How does a small protein grip a surface that is partly oily and partly polar? This site, on a calcium/calmodulin-dependent protein kinase II association-domain protein from Pleocyemata, sets helical aromatic side chains beside glutamates and a loop with exposed backbone. A binder must cover the hydrophobic groups without leaving buried polar atoms short of hydrogen bonds.

The target sequence: MWYICLASHSVTNSYLFTARKQEIIKATEQLVDCINSGDFEGYTKICDTHLTSFEPEALGNLVEGLEFHKFYFDNVLGKNCKAINTMIMNPHVHLLGEDAACIAYIRLTQYMDKHGQAHTQQSEETRVWQRRDHKWQCMHFHRSGSPSSPFAMGTK

The starting design, a helical minibinder of 71 residues: SESRQRLIDILQELIRDGTKTNEELAAIVEELARELFGGDPELRDWIIDIVREYRDNMHTAMLQILLVLQQ

Predicted complex (target, then binder):
């Protein structure tokens, strides 16, 4: 009962922290779903327009803005995607006050190559989220490691 | 290919250097495309098109070229 939780400050705070962490996990799942489905329009609604990132394809260079990601959606995802499925595993959320959070997790992406063989690729990701106007927006992320390896599962 | 890897290496140096204007970078990358990919006119022309489209943001253009060169 929500009003009972509000009557107990300690219980109410614990419930709100748990719910807030679930909001961050949900936002992260929505963002990953946009990537898997090739939905750049949806991606831009979840990301800050000044998003920054480190990711393997940028070879150690900081990516600024959404233009790199638009290019990736248009030219890379559309060419090689078959039956993509993605899971977020072992998420951990750090609440940084009421309107910011950092999430760390393992991402497993399953895809089919052009020969019909299934593959799984793992990356480790950290994302920084900020809530503005009751919306969580991704401000920055870091995606791990080498973009591919025959034996990359669990080694990076 | 050797030409792809050479352009990757040069782009990495240009980005890390950080001292050149968008105009200077555009000129350099166009010249490199012509020097390195004379035997691959499709890739050469695509690189030049990216440079022309992103003249005012060569950092982004170079990252996009890096992404394609790795494919």
């Amino acid at each position: 009962m929500w009003y009972i939780c509000l009557a107990s400050h300690s219980v109410t705070n614990s419930y709100l922290f748990t719910a807030r962490k679930q909001e961050i996990i949900k936002a992260t799942e929505q963002l990953v779903d946009c990537i898997n489905s090739g939905d750049f329009e949806g991606y831009t609604k979840i990301c800050d327009t000044h998003l920054t990132s480190f990711e393997p394809e940028a070879l150690g260079n900081l990516v600024e803005g959404l233009e790199f990601h638009k290019f990736y959606f248009d030219n890379v995802l559309g060419k090689n995607c078959k039956a993509i499925n993605t899971m977020i595993m072992n998420p951990h959320v750090h609440l940084l006050g009421e309107d910011a959070a950092c999430i760390a997790y393992i991402r497993l992406t399953q895809y089919m190559d052009k020969h019909g063989q299934a593959h799984t690729q793992q990356s480790e990701e950290t994302r920084v989220w900020q809530r503005r106007d009751h919306k969580w927006q991704c401000m920055h992320f870091h995606r791990s490691g080498s973009p591919s390896s025959p034996f990359a599962m669990g080694t990076k | 290919s050797e030409s792809r890897q050479r352009l990757i290496d040069i782009l990495q140096e240009l980005i890390r250097d950080g001292t050149k204007t968008n105009e200077e970078l555009a000129a350099i990358v166009e010249e490199l495309a012509r020097e390195l990919f004379g035997g691959d006119p499709e890739l050469r022309d695509w690189i030049i098109d990216i440079v022309r489209e992103y003249r005012d943001n060569m950092h982004t253009a170079m990252l996009q070229i890096l992404l394609v060169l790795q494919q």

Nothing here was measured; all structures and effects on binding are a model's predictions. Each mutant is built from and compared with the reference, the best design so far. Substitutions are always in the binder, and target residues are marked as such.

## H59Y

Binder H59, on helix 4, hydrogen-bonds to the backbone of target L62. What does tyrosine do in its place?

The substitution is predicted to be neutral, and the reference stays. Tyrosine keeps the hydrogen bond and adds packing against target L62, a reminder that an extra contact need not bring a gain.

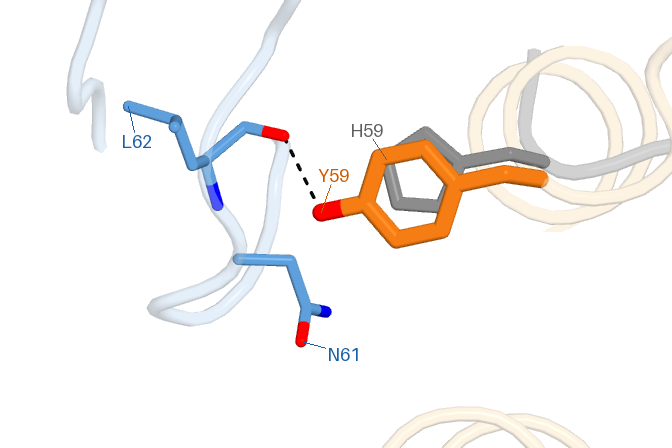
H59Y near target N61 and L62, with the old side chain gray, the new one orange and target residues blue. The close-ups each come from a single predicted structure, whose polar contacts are dashed; the text follows the consensus of the predictions, so the two can differ.

## I15V

On helix 1, binder I15 rests against target N61. Does it matter that valine is one carbon smaller?

This mutant is a poorer predicted binder. It has no reliable bound position, so we can only infer that the missing carbon helps fill the space beside the target loop.

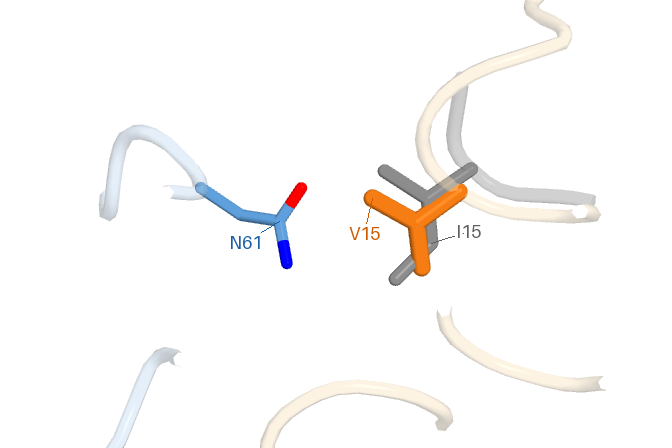
I15V beside target N61.

## H59T

Can threonine, which also has a polar group, take over the bond from binder H59 to the backbone of target L62?

The change is predicted to weaken binding, and the binder's placement becomes uncertain. Histidine and tyrosine both reach that backbone, whereas threonine may be too short.

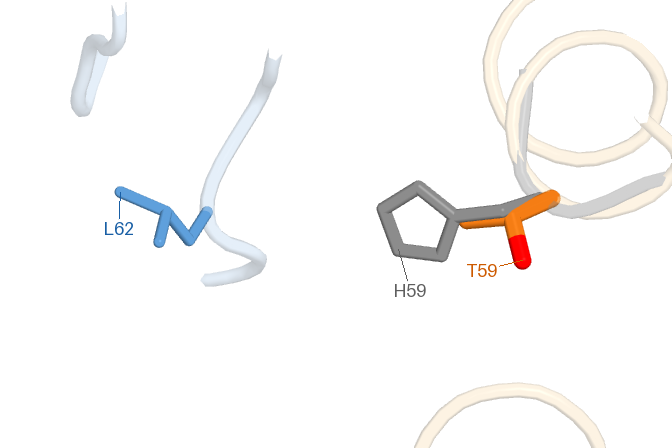
H59T beside target L62.

## L7M

Binder L7, on helix 1, has no consistent contact with the target. What follows when it becomes methionine?

L7M is predicted to be strongly beneficial, and the mutant becomes the reference. M7 makes no steady contact either, but elsewhere binder W46, I50 and Q71 now meet target N75, F71 and V76, respectively, while binder Q12 stops packing against target L59. Flexible methionine may let the helices settle differently, although the contacts do not show how.

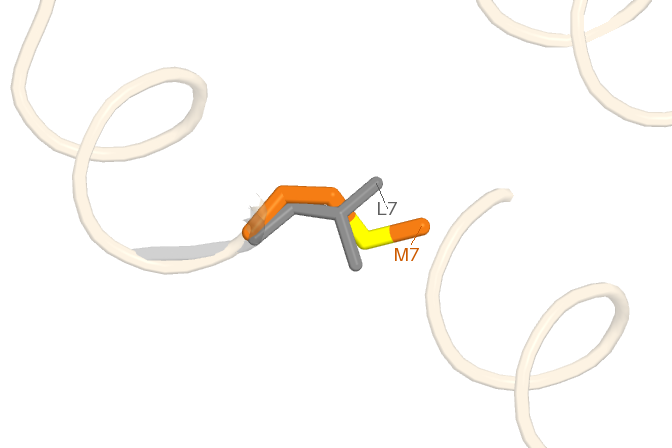
L7M, with no target residue near enough to draw.

## A27E + L66M

Binder A27, on helix 2, has no lasting target contact, while L66, on helix 4, lies against target L59. How do glutamate and methionine fare here?

The pair is predicted to be highly deleterious. M66 still touches target L59 and binder Q12 regains its packing there, but binder W46 loses target N75 and binder I50 loses target F71. Helix 3, which carries both, may have shifted, through either substitution.

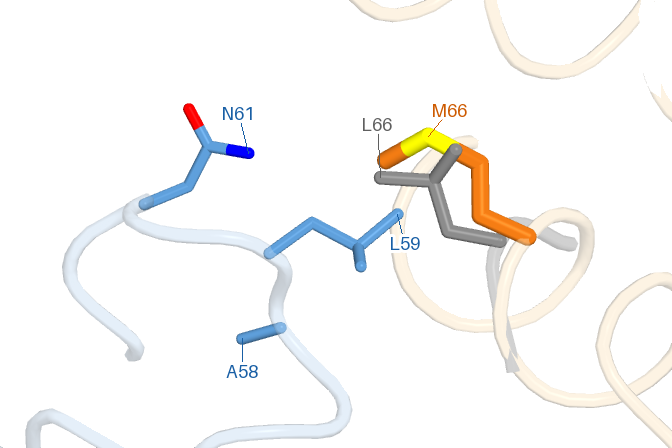
L66M among target A58, L59 and N61.

## I8V + I15V

Binder I8 grazes target L59, and binder I15 meets target N61. What if both helix 1 isoleucines become valine?

Binding is predicted to weaken greatly, and no dependable complex emerges. This agrees with I15V alone, but the reference has since changed, so the share due to I8V is unclear.

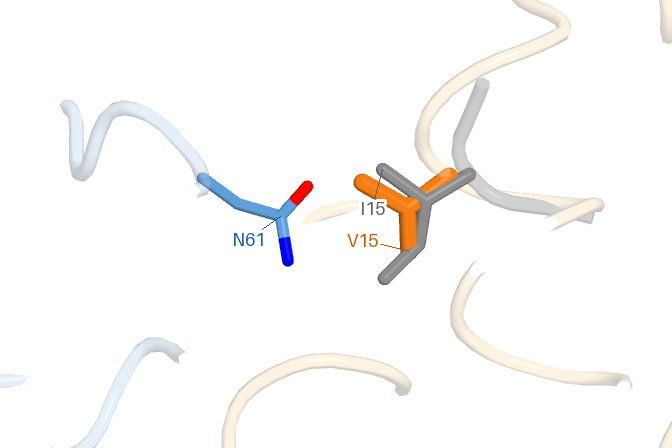
I15V next to target N61.

## T60G + L66F

On helix 4, binder T60 contacts target E67, and binder L66 contacts target L59. What comes of removing the first side chain and making the second aromatic?

The result is a much poorer predicted binder that cannot be placed with confidence. Glycine tends to destabilize helices and phenylalanine may crowd the target loop; either could be responsible.

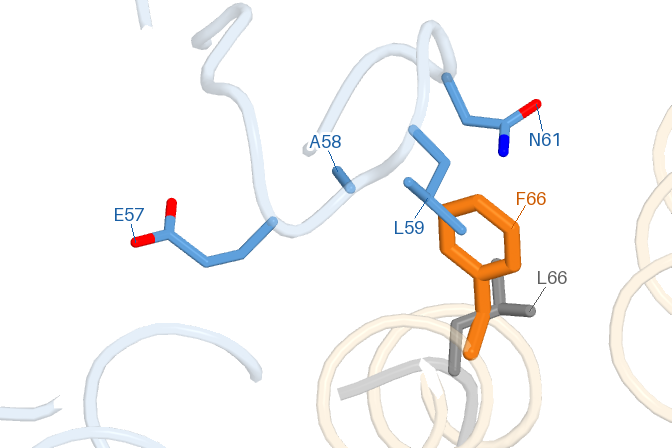
L66F, laid onto the reference's pose, with target E57, A58, L59 and N61.

## N57H

Binder N57 sits in a loop and only brushes target E67. Does histidine make a difference at so peripheral a position?

It is predicted to be severely damaging, leaving the bound arrangement unresolved. The faint contact does not explain this. Asparagine readily adopts unusual backbone angles, so it may be shaping the turn into helix 4.

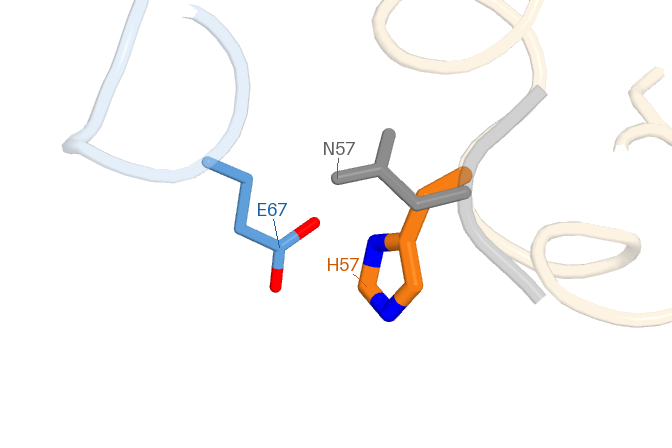
N57H near target E67.

## L63W + Q70R

Binder L63 nestles among target N61, V63 and F68. Further along helix 4, Q70 hydrogen-bonds to the backbone of target E57 and leans on target L59. How does the site receive tryptophan and arginine?

Together they are predicted to weaken binding sharply, with no trustworthy pose. Tryptophan may overfill the leucine's space, and arginine may not reproduce the glutamine's bonding geometry.

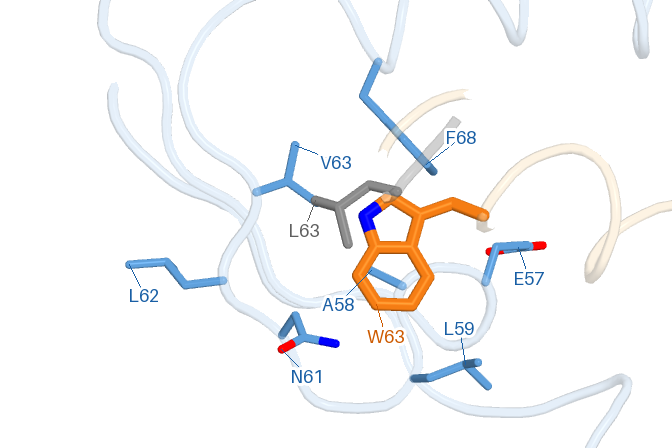
L63W surrounded by target residues including N61, V63 and F68.

## Q70L

Binder Q70 combines a bond to the backbone of target E57 with packing against target L59. What happens with leucine, similar in size but nonpolar?

This single substitution is predicted to be strongly deleterious, and the model finds no convincing placement. A leucine side chain cannot hydrogen-bond, which suggests that the glutamine's amide anchors this end of the helix.

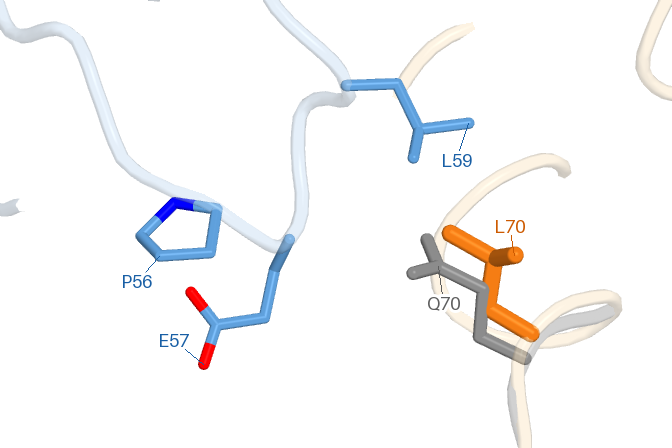
Q70L with target P56, E57 and L59.

## Q12E + Q71M

Binder Q12, on helix 1, hydrogen-bonds to target N61 and the backbone of target L59. The binder's terminal Q71 touches target V76. What do glutamate and methionine bring?

The mutant is a far poorer predicted binder, of uncertain orientation. Charged glutamate lacks glutamine's hydrogen-bond donor and approaches an already acidic site. That makes Q12E a plausible cause, though it is not tested alone.

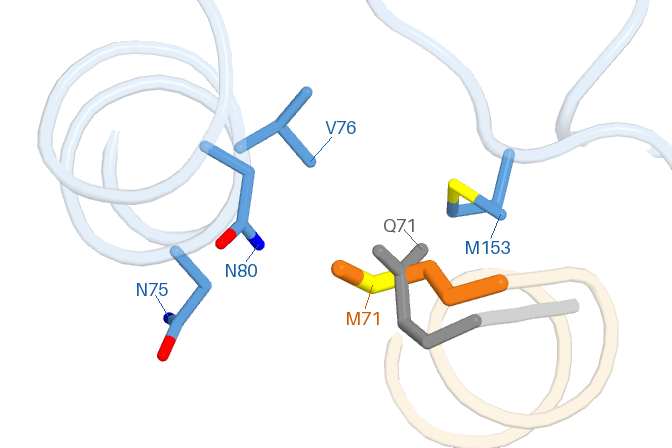
Q71M with target N75, V76, N80 and M153.

## I15V + T60G

Binder I15 and T60 lie against target N61 and E67, respectively. How does the design respond when both shrink?

The combination is predicted to be very damaging and yields no clear binding mode. I15V is unfavorable by itself in the starting design, and glycine may compound the loss by loosening helix 4.

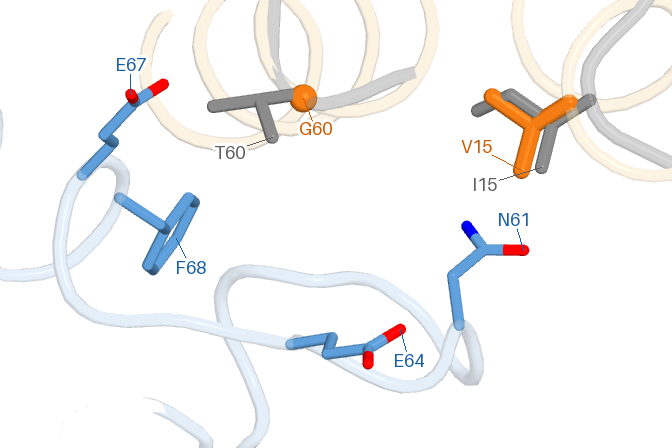
I15V + T60G, laid onto the reference's pose, with target N61, E64, E67 and F68.

## L67F + Q70T

Binder L67, on helix 4, is enclosed by target E57, F68, F71, Y72 and V76, and binder Q70 bonds to the backbone of target E57. Do phenylalanine and threonine suit these surroundings?

They are predicted to weaken binding substantially. F67 keeps the leucine's partners, while T70 retains packing against target L59 but loses the hydrogen bond. Binder Q71 also leaves target V76. The missing bond is a likely contributor, as with Q70L, although the larger ring may share the blame.

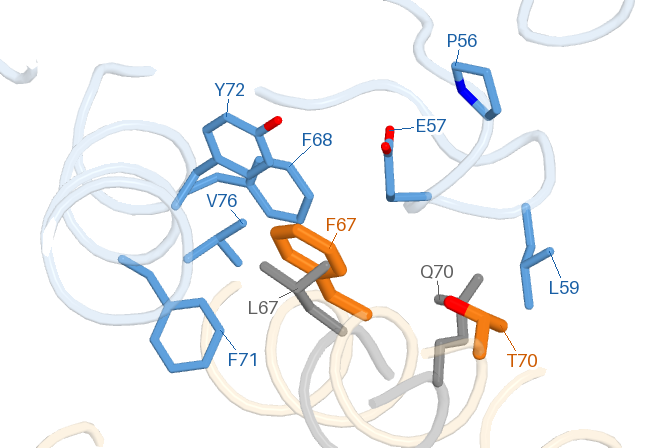
L67F + Q70T with target residues including E57, L59, F68, F71, Y72 and V76.

## Q64F + L66K

On helix 4, binder Q64 hydrogen-bonds to the backbone of target E67 and touches target F71, while binder L66 covers target L59. What is the effect of a ring at the first position and a charge at the second?

The pair is predicted to be highly deleterious, and the complex is poorly defined. Lysine may be a bad neighbor for the target's leucine, or rigid phenylalanine may not fit.

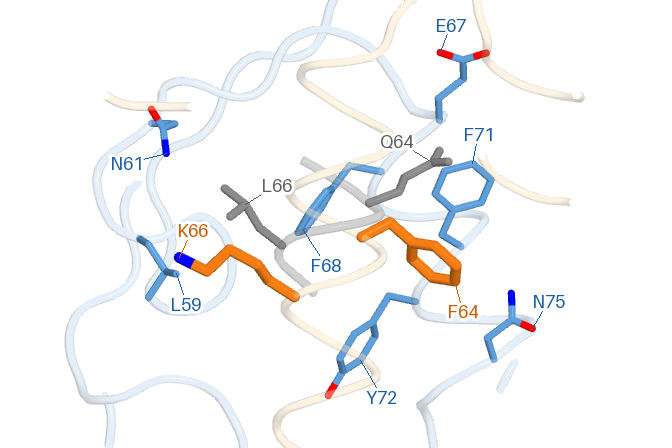
Q64F + L66K with target residues including L59, E67, F68 and F71.

## I8V + L67I

Binder I8 lightly touches target L59, and binder L67 sits amid target F68, F71 and Y72. Are two conservative hydrophobic exchanges felt?

They give a much poorer predicted binder, with no secure pose. Isoleucine branches closer to the backbone than leucine and may fit the aromatic cluster badly, but I8V could also disturb helix 1.

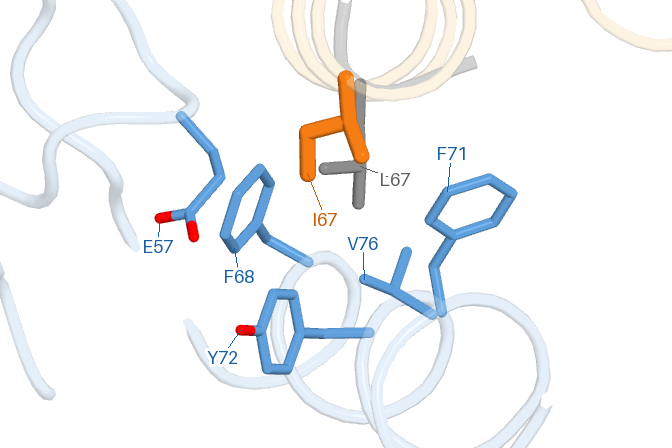
L67I among target E57, F68, F71, Y72 and V76.

## Q64V + L67V

Binder Q64 and L67 both contact target F71, and Q64 also bonds to the backbone of target E67. What if each becomes valine?

The mutant is predicted to be deleterious. V64 keeps target F71 but loses the bond. V67 loses target F71, Y72 and V76, touching target E57, F68 and M153. Binder T60 gains target F68, but the contacts acquired with L7M disappear. Valine at position 67 seems too short to span the cluster.

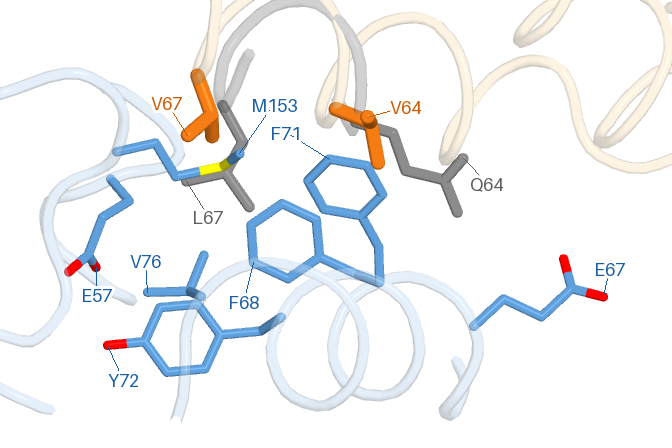
Q64V + L67V with target E57, E67, F68, F71, Y72, V76 and M153.

## L63N + Q70T

Binder L63 fits between target N61, V63 and F68, and binder Q70 reaches target E57 and L59. Can small polar residues serve in these places?

The substitutions are predicted to be severely damaging, and no firm placement results. Asparagine would bring an amide against hydrophobic groups, and threonine probably again falls short of the target backbone.

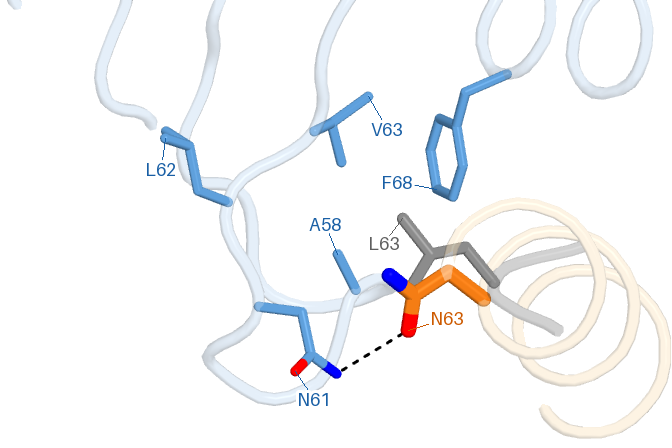
L63N with target A58, N61, L62, V63 and F68.

## Q64M + Q71M

Binder Q64 bonds to the backbone of target E67 and meets target F71, while binder Q71 rests on target V76. What happens when both glutamines become methionine?

The pair is predicted to strengthen binding greatly and becomes the reference. M64 gives up the hydrogen bond and packs against target E67, F68 and F71. M71 stays on target V76, and binder T60 gains target F68. An unbranched, flexible side chain may mold itself to the aromatic surface. The new contacts point toward position 64, but neither substitution is isolated.

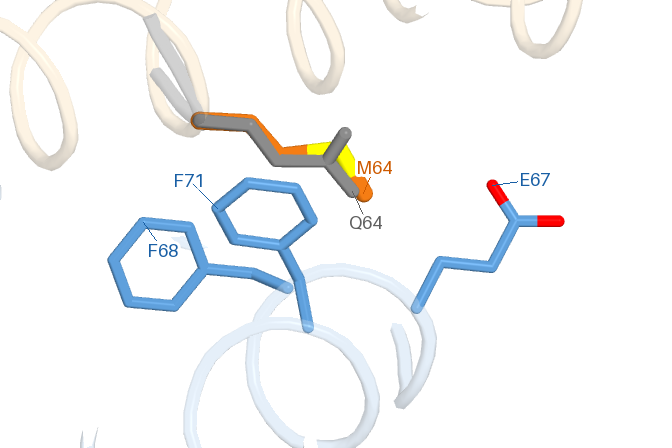
Q64M against target E67, F68 and F71.

## What this target asks of a binder

The best design carries L7M + Q64M + Q71M. It is a far better predicted binder than the start, with a confidently modelled interface.

Its sequence: SESRQRMIDILQELIRDGTKTNEELAAIVEELARELFGGDPELRDWIIDIVREYRDNMHTAMLMILLVLQM

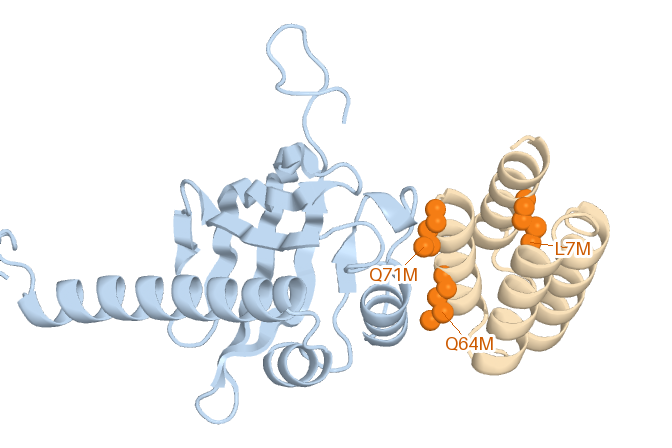
The whole final complex, with the target pale blue, the binder pale orange and side chains that differ from the start as orange spheres.

The predictions favor a hydrophobic face on binder helix 4: L63 against target V63 and F68, L66 on target L59, and L67 among target F68, F71, Y72 and V76. Methionines at binder positions 64 and 71, favored as a pair, extend that face, while W46 and I50 on helix 3 help cover target F71.

Around this patch, they favor side chains that can hydrogen-bond to the target backbone: binder Q12 to target L59, binder Q70 to target E57, and histidine or tyrosine at binder position 59 to target L62. They also favor keeping binder I15, along with M7 and N57, which matter despite little or no direct contact.

The clearest things to avoid are shortening binder positions 15 or 59, putting histidine at 57 and removing the amide at 70. Paired substitutions also caution, less decisively, against glycine in helix 4, new charges at the interface and reshaping the leucines of the binding face.